The starting design is a 67-residue minibinder whose two helices lie along a helix of a YbaB/EbfC family DNA-binding protein from Catenulispora.

Target: MTAADEVPPGHPRLAFDRAKLAELVADSERRMAVIADAQRRVSELSVSVRSRDRSLTVGLGAGGALTELTFHTGAYRDMAPAELSRLLLDTIAAARGVYAAEVADAMAPVREGAVLPFEDIMAGKFDISEFLRGSSS

Starting binder: VISEAIRALLEILELNREILKKIFRRFFEEARENGEEVDEDDRRAVRRVFEKQEGFRNDFLDKLKRD

Computed backbone of the complex, before any changes:
């Protein structure tokens, strides 16, 4: 029992409730920061992938837009148009695969730290004190 | 791919917003029922949470439109 528990009715819970409110606000801001950081990382993401024969590079920039196509050698001069087209399409597909993997990596902290326990809250089973104790551990 | 990620983030933001509305509403209702006065600084902090969420929501929607 603390001195705060000896305060007349109507006051101890207000002071204690303010601390819970402040912790809930801080927790909400931390979760929003996780979401904002993921959005920033995804929006700034770029990748660069070499073709399987290493003769060219495909780059994807912000938004997954194709921003680089670089031929490092003259190998394309010895390729039939269909052969070159297939190499380009395969390299673009590989670049998109790497991009998607990096998006997934950027999104992982959101799954771990941004989602509130929706089902418990909608069912009326949510305990603010219990939630805040779990968050502060 | 980027539109899918931004849409997923928007959905999480909206879900958290609805949950927080219920939590803060319950907190303020309990304070009122006990005849307690909520500090203006506490009210301002809660308003800032929802104002930030609305800002992020608008940014996410703008990015989806530009896809």
């Amino acid at each position: 029992m603390t001195a705060a528990d000896e305060v007349p009715p109507g006051h101890p819970r207000l002071a204690f409730d303010r601390a819970k409110l402040a912790e809930l606000v801080a927790d909400s801001e931390r979760r929003m920061a996780v979401i904002a950081d993921a959005q920033r990382r995804v929006s700034e993401l770029s990748v660069s992938v070499r073709s399987r024969d290493r003769s060219l590079t495909v780059g994807l920039g912000a938004g997954g837009a194709l921003t680089e196509l670089t031929f490092h050698t003259g190998a394309y001069r010895d390729m039939a148009p269909a052969e070159l087209s297939r190499l380009l399409l395969d390299t673009i597909a590989a670049a998109r695969g790497v991009y998607a993997a990096e998006v997934a990596d950027a999104m992982a902290p959101v799954r771990e730290g941004a989602v509130l326990p929706f089902e418990d809250i909608m069912a009326g089973k949510f305990d603010i004190s219990e939630f805040l104790r779990g968050s502060s551990s | 791919v980027i539109s899918e990620a931004i849409r997923a983030l928007l959905e999480i933001l909206e879900l958290n917003r609805e949950i927080l509305k219920k939590i803060f509403r319950r907190f303020f209702e309990e304070a009122r029922e006990n005849g307690e006065e909520v500090d203006e600084d506490d009210r301002r902090a809660v308003r800032r949470v929802f104002e930030k969420q609305e800002g992020f929501r608008n940014d996410f929607l703008d990015k989806l439109k530009r896809d």

On the binder's first helix, Leu9 nestles among target Ile35, Ala38, Gln39, Met107 and Val110, while Phe24 and Phe27 cover target Leu21. The second helix rests against target Val25, Met32 and Gln39, and its Asp42 and Lys52 form salt bridges with target Arg18 and Glu29, respectively.

All structures and effects on binding here come from computation, not experiment. Each mutant is built on, and compared with, the best design so far, called the reference. Substitutions are always in the binder.

Given Leu9→Ile, Leu20→Val, Asn34→Ser and Asp39→Asn, binding is expected to be greatly diminished. No reliable pose emerges, so the new contacts are unknown. Two interface leucines become β-branched residues, which may fit less well and, in valine's case, weaken the helix.

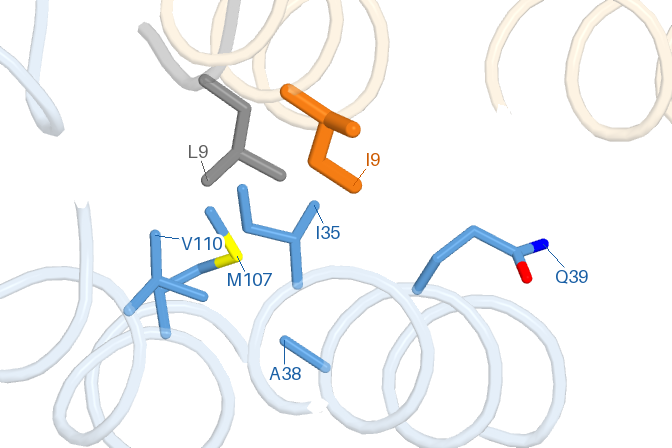
Leu9→Ile, with the old side chain gray, the new one orange, and target Ile35, Ala38, Gln39, Met107 and Val110 blue. The close-ups each come from a single predicted structure, whose polar contacts are dashed; the description keeps to bonds found in a majority of the models.

The mutant carrying Ile12→Lys, Ile23→Gln and Glu36→Leu roughly matches the reference in predicted binding and is not kept. In a shifted pose, Lys12 still meets target Val110 and Gln23 still meets target Leu24, presumably through their methylene groups. Leu36 removes a negative charge near target Asp17, which may offset lost packing.

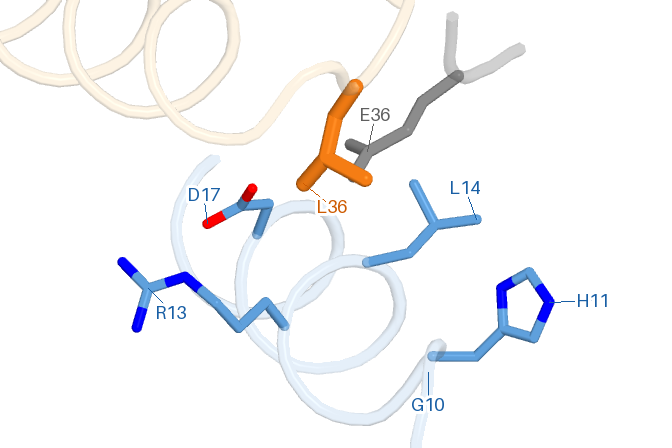
Glu36→Leu beside target Leu14 and Asp17.

What Asn16→Ala, Asn34→Trp, Ala45→Ile and Lys63→Gln produce is much weaker predicted binding. Trp34 reaches target His11, Ile45 meets target Val25, and Gln63 hydrogen-bonds to target Gln39. Alanine, however, cannot make Asn16's hydrogen bonds to the target backbone at Ala114 and Leu116, a loss that may outweigh these additions.

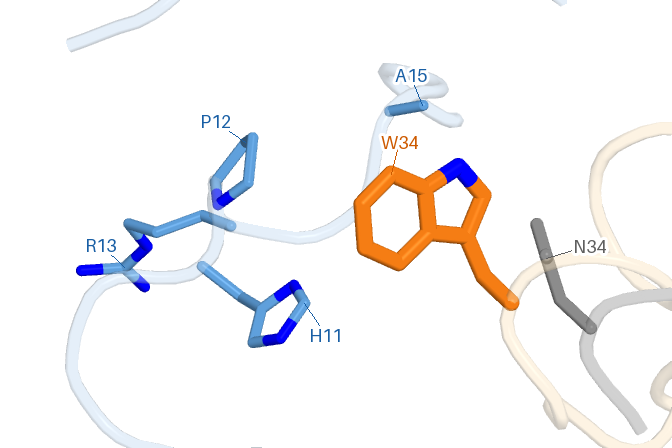
Asn34→Trp beside target His11, Pro12 and Arg13.

If the binder is given Leu15→Ala, Ile23→Lys, Gln53→Phe and Phe56→Leu, it is predicted to bind better. The pose shifts, bringing Ala15 against target Leu116 and Ile128. Phe53 offers target Met32 a nonpolar ring, a good partner for methionine, and Leu56 preserves contact with target Met32 and Ala36. Lys23 stays on target Leu24, although near the positive target Arg31. No substitution can be credited alone, and all four pass into the new reference.

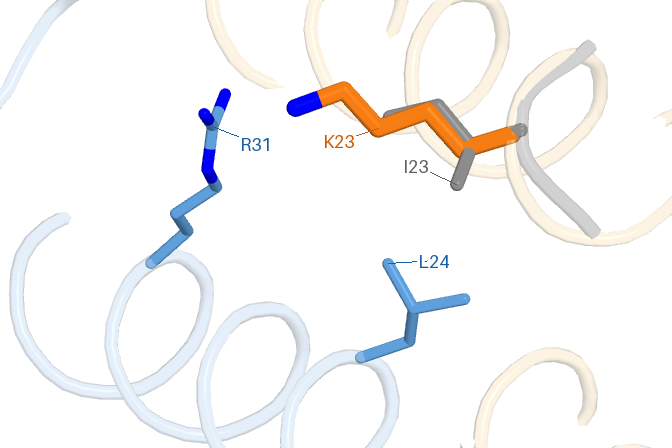
Ile23→Lys near target Leu24 and Arg31, with the old binder laid onto the new pose.

The mutant with Ile19→Tyr, Phe28→Trp, Asn34→Leu and Phe53→Thr performs worse than this reference in the model. Position 19 loses target Phe131, position 28 loses target Phe16 and most of its hold on target Leu21, and position 34 leaves target Leu14. Thr53 still touches target Met32. The larger rings apparently bring no better fit.

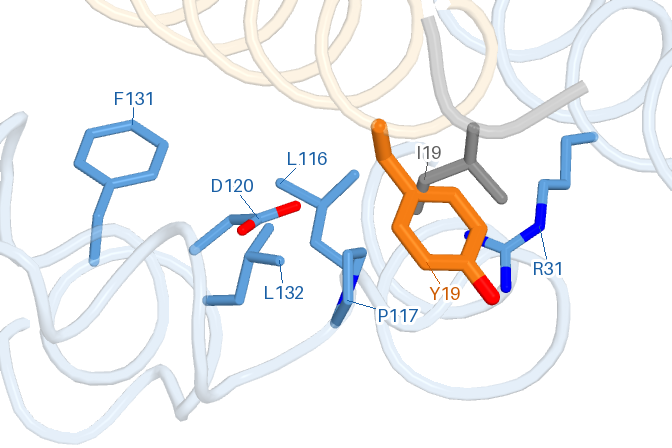
Ile19→Tyr among target Arg31, Leu116 and Phe131.

For Ile12→Met, Leu13→Gln, Ile19→Phe and Glu36→Leu, the predicted outcome is a loss of affinity. Gln13 gains a hydrogen bond to target Gln39, but Met12 gives up target Ile35, Phe118 and Ile121, and binder Leu9 slips off target Ile35 and Ala38. The polar gain may not repay the lost hydrophobic packing.

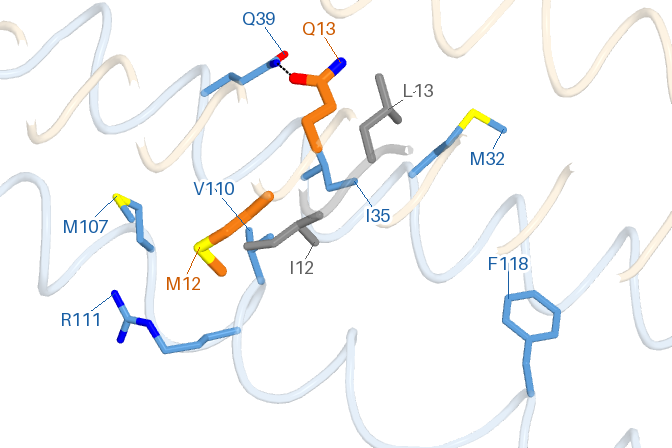
Ile12→Met and Leu13→Gln near target Ile35, Gln39 and Val110.

With Ile2→Phe, Leu9→Ala, Lys22→Ala and Phe24→Glu, the model expects diminished binding. Phe2 adds contact with target Val42 and Ser43, but Ala9 hardly reaches the pocket that leucine filled, and Ala22 loses a hydrogen bond to the backbone of target Leu132. Glu24 largely abandons target Leu21, Leu24 and Val25, a nonpolar patch probably ill suited to a carboxylate.

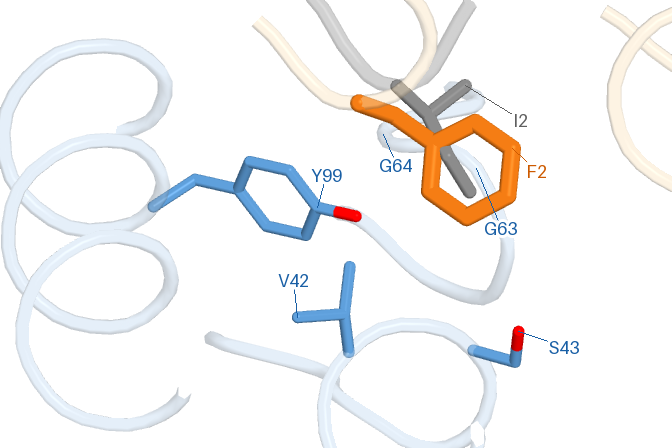
Ile2→Phe beside target Val42, Ser43 and Gly63.

Carrying Leu9→Gly, Glu11→Asp, Glu18→Asp and Leu56→Val, the binder falls far short of the reference in predicted binding. It cannot be placed on the target with confidence. Glycine leaves no side chain for the pocket around target Ile35 and Met107, and all four replacements favor helix less, so both packing and fold may suffer.

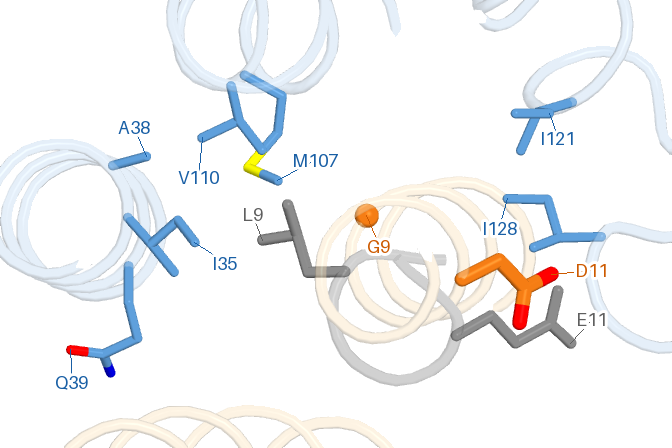
Leu9→Gly and Glu11→Asp with target Ile35, Met107 and Ile121.

Together, Ile2→Ala, Ala8→Gln and Leu20→His produce tighter predicted binding. His20 keeps leucine's contacts with target Ser28 and Arg31 and adds hydrogen bonds to target Asp27 and Ser28, suggesting that a polar ring suits this polar stretch. Gln8 trades contact with target Met122 for a hydrogen bond to target Arg111, and Ala2 fits against target Gly63 and Tyr99. Their separate shares are unknown, and all three enter the reference.

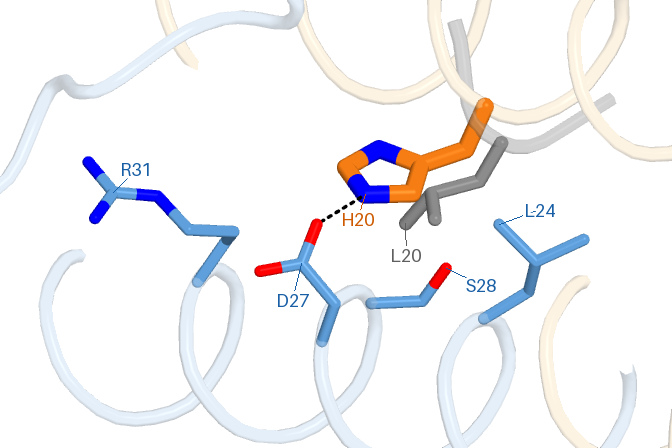
Leu20→His among target Asp27, Ser28 and Arg31.

If this reference receives Leu9→Met, Phe50→Val and Phe60→Gln, it is expected to bind much worse. Met9 misses target Val110, while Gln60 hydrogen-bonds to target Gln39 but leaves target Ile35. As the pose shifts, binder Ile12 also leaves that isoleucine and His20 loses its bond to target Asp27. Poorer coverage of the hydrophobic patch is a plausible cause.

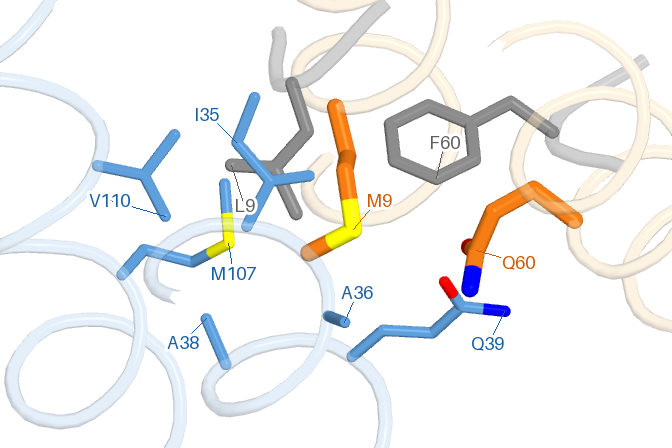
Leu9→Met and Phe60→Gln around target Ile35, Gln39 and Val110.

Against the target, the mutant with Leu13→Val, Gly35→Lys and Phe50→Ala is predicted to perform worse. The contacts explain little: Val13 still meets target Ile35, and the other two positions had little or no contact. Binder His20 does lose its bond to target Asp27, perhaps because the binder's internal packing changes.

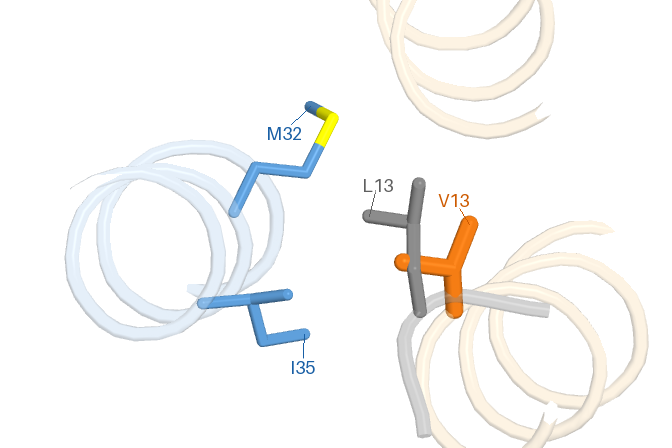
Leu13→Val beside target Met32 and Ile35.

For Ala5→Lys, Asp42→Ile and Val49→Tyr, the prediction is lower affinity. Lys5 leans on target Val103, and the bulky Tyr49 leaves target Val25 for Ser28 and Met32 in a shifted pose. Ile42 touches target Arg18 but cannot pair with its charge, so the missing salt bridge may contribute.

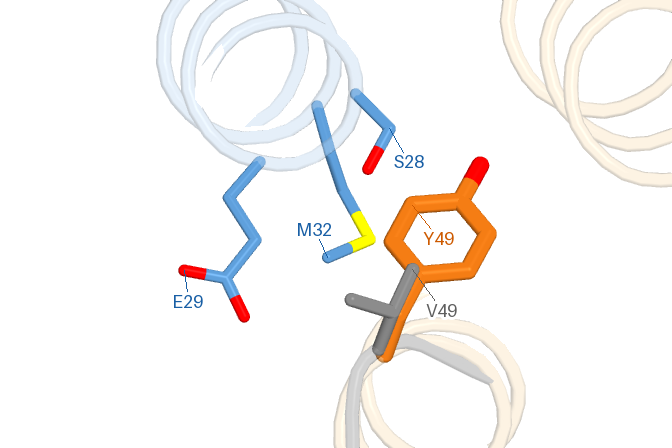
Val49→Tyr near target Ser28, Glu29 and Met32, with the old binder laid onto the new pose.

Given Val1→Ile, Leu13→Tyr, His20→Asn and Gly35→Val, modelled binding is sharply diminished. Asn20 only grazes target Ser28 and makes none of histidine's hydrogen bonds, while Tyr13 sits loosely by target Ile35. Polarity alone seems insufficient at position 20, where reach and shape may also matter.

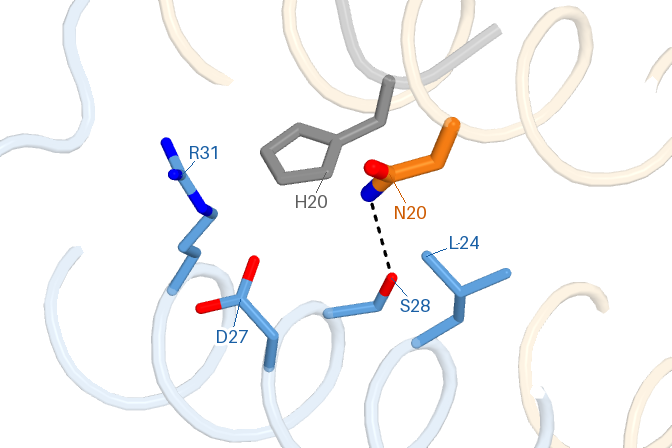
His20→Asn among target Asp27, Ser28 and Arg31.

A binder carrying Asn34→Gly, Gly35→Glu, Glu36→Asp and Asp39→Pro about equals the reference in computed binding and is set aside. Pro39 exchanges a salt bridge with target Arg18 for contact with target Phe16, whose backbone gains a hydrogen bond with binder Asp36. Gains and losses around this loop appear to cancel.

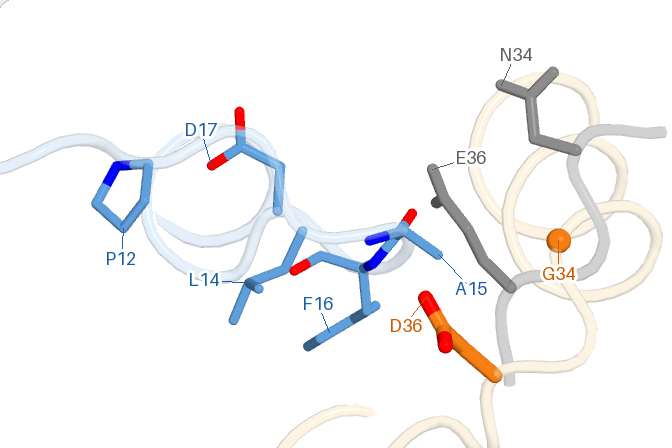
Glu36→Asp and Asn34→Gly near target Leu14, Ala15 and Phe16.

Phe28→Tyr, Arg43→Gln, Leu56→Met and Phe60→Leu leave predicted binding essentially unaltered, so the reference stands. Tyr28 and Gln43 make no lasting contact with the target. Leu60 loses target Ile35 just as Met56 picks it up, suggesting that neighboring helical turns can share the work of covering it.

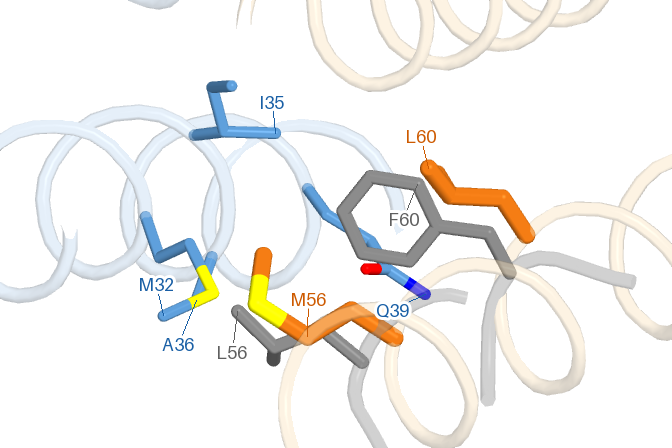
Leu56→Met and Phe60→Leu along target Met32, Ile35, Ala36 and Gln39.

If given Phe24→His, Val49→Ala and Leu56→Tyr, the binder is predicted to bind far worse. Tyr56 retains target Met32 and Ala36, but His24 loses target Leu21 and Ala49 only brushes target Val25. As with glutamate at position 24, thinner nonpolar cover over this patch may be responsible.

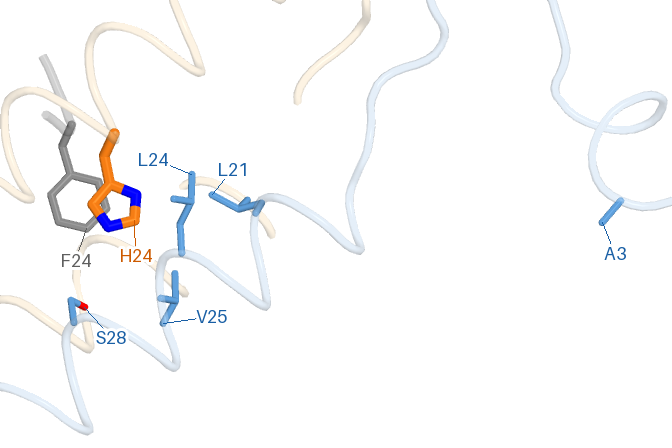
Phe24→His beside target Leu21, Leu24 and Val25.

The mutant with Ile19→Tyr, Phe28→Val, Glu36→Gln and Val46→Ile performs on par with the reference in the model and is not adopted. Tyr19 leaves target Leu116, Gln36 moves from target Phe16 to Leu14, and Ile46 settles on target Leu21 as Val28 withdraws. Tyr19 also appeared in an earlier, poorer mutant, so any cost it carries seems to depend on context.

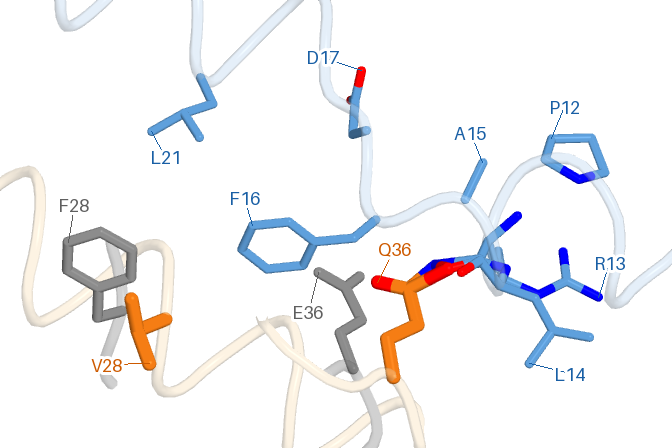
Glu36→Gln and Phe28→Val near target Leu14, Phe16 and Leu21.

The best design therefore combines Ile2→Ala, Ala8→Gln, Leu15→Ala, Leu20→His, Ile23→Lys, Gln53→Phe and Phe56→Leu. Its interface is modelled with confidence, and its predicted binding is far better than that of the starting design.

Final binder: VASEAIRQLLEILEANREIHKKKFRRFFEEARENGEEVDEDDRRAVRRVFEKFEGLRNDFLDKLKRD

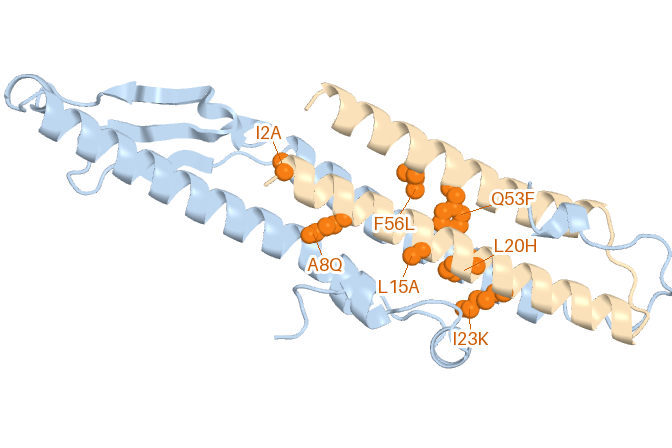
The final complex, with the target pale blue, the binder pale orange and the side chains that differ from the start as orange spheres.

The predictions favor a binder that covers the nonpolar face of the target helix with closely fitting side chains. Leu9 fills the pocket between target Ile35 and Met107, with Ile12, Leu13 and Phe60 also on that isoleucine. Phe24, Phe27 and Val49 cover the patch of target Leu21, Leu24 and Val25, and Phe53 and Leu56 flank target Met32.

Around this core, they favor matched polar partners: His20 for target Asp27 and Ser28, Lys23 for target Asp27, Gln8 for target Arg111, Asp42 for target Arg18 and Lys52 for target Glu29. Alanine suffices at binder positions 2 and 15, and the connecting loop appears fairly tolerant.

Because substitutions always came in groups, the cautions are inferences. Every mutant that replaces binder Leu9, Leu13, Phe24 or Val49 has weaker predicted binding, so these are best preserved. The predictions also argue against giving up well-placed hydrogen bonds for extra bulk, and against putting poor helix formers at packed positions.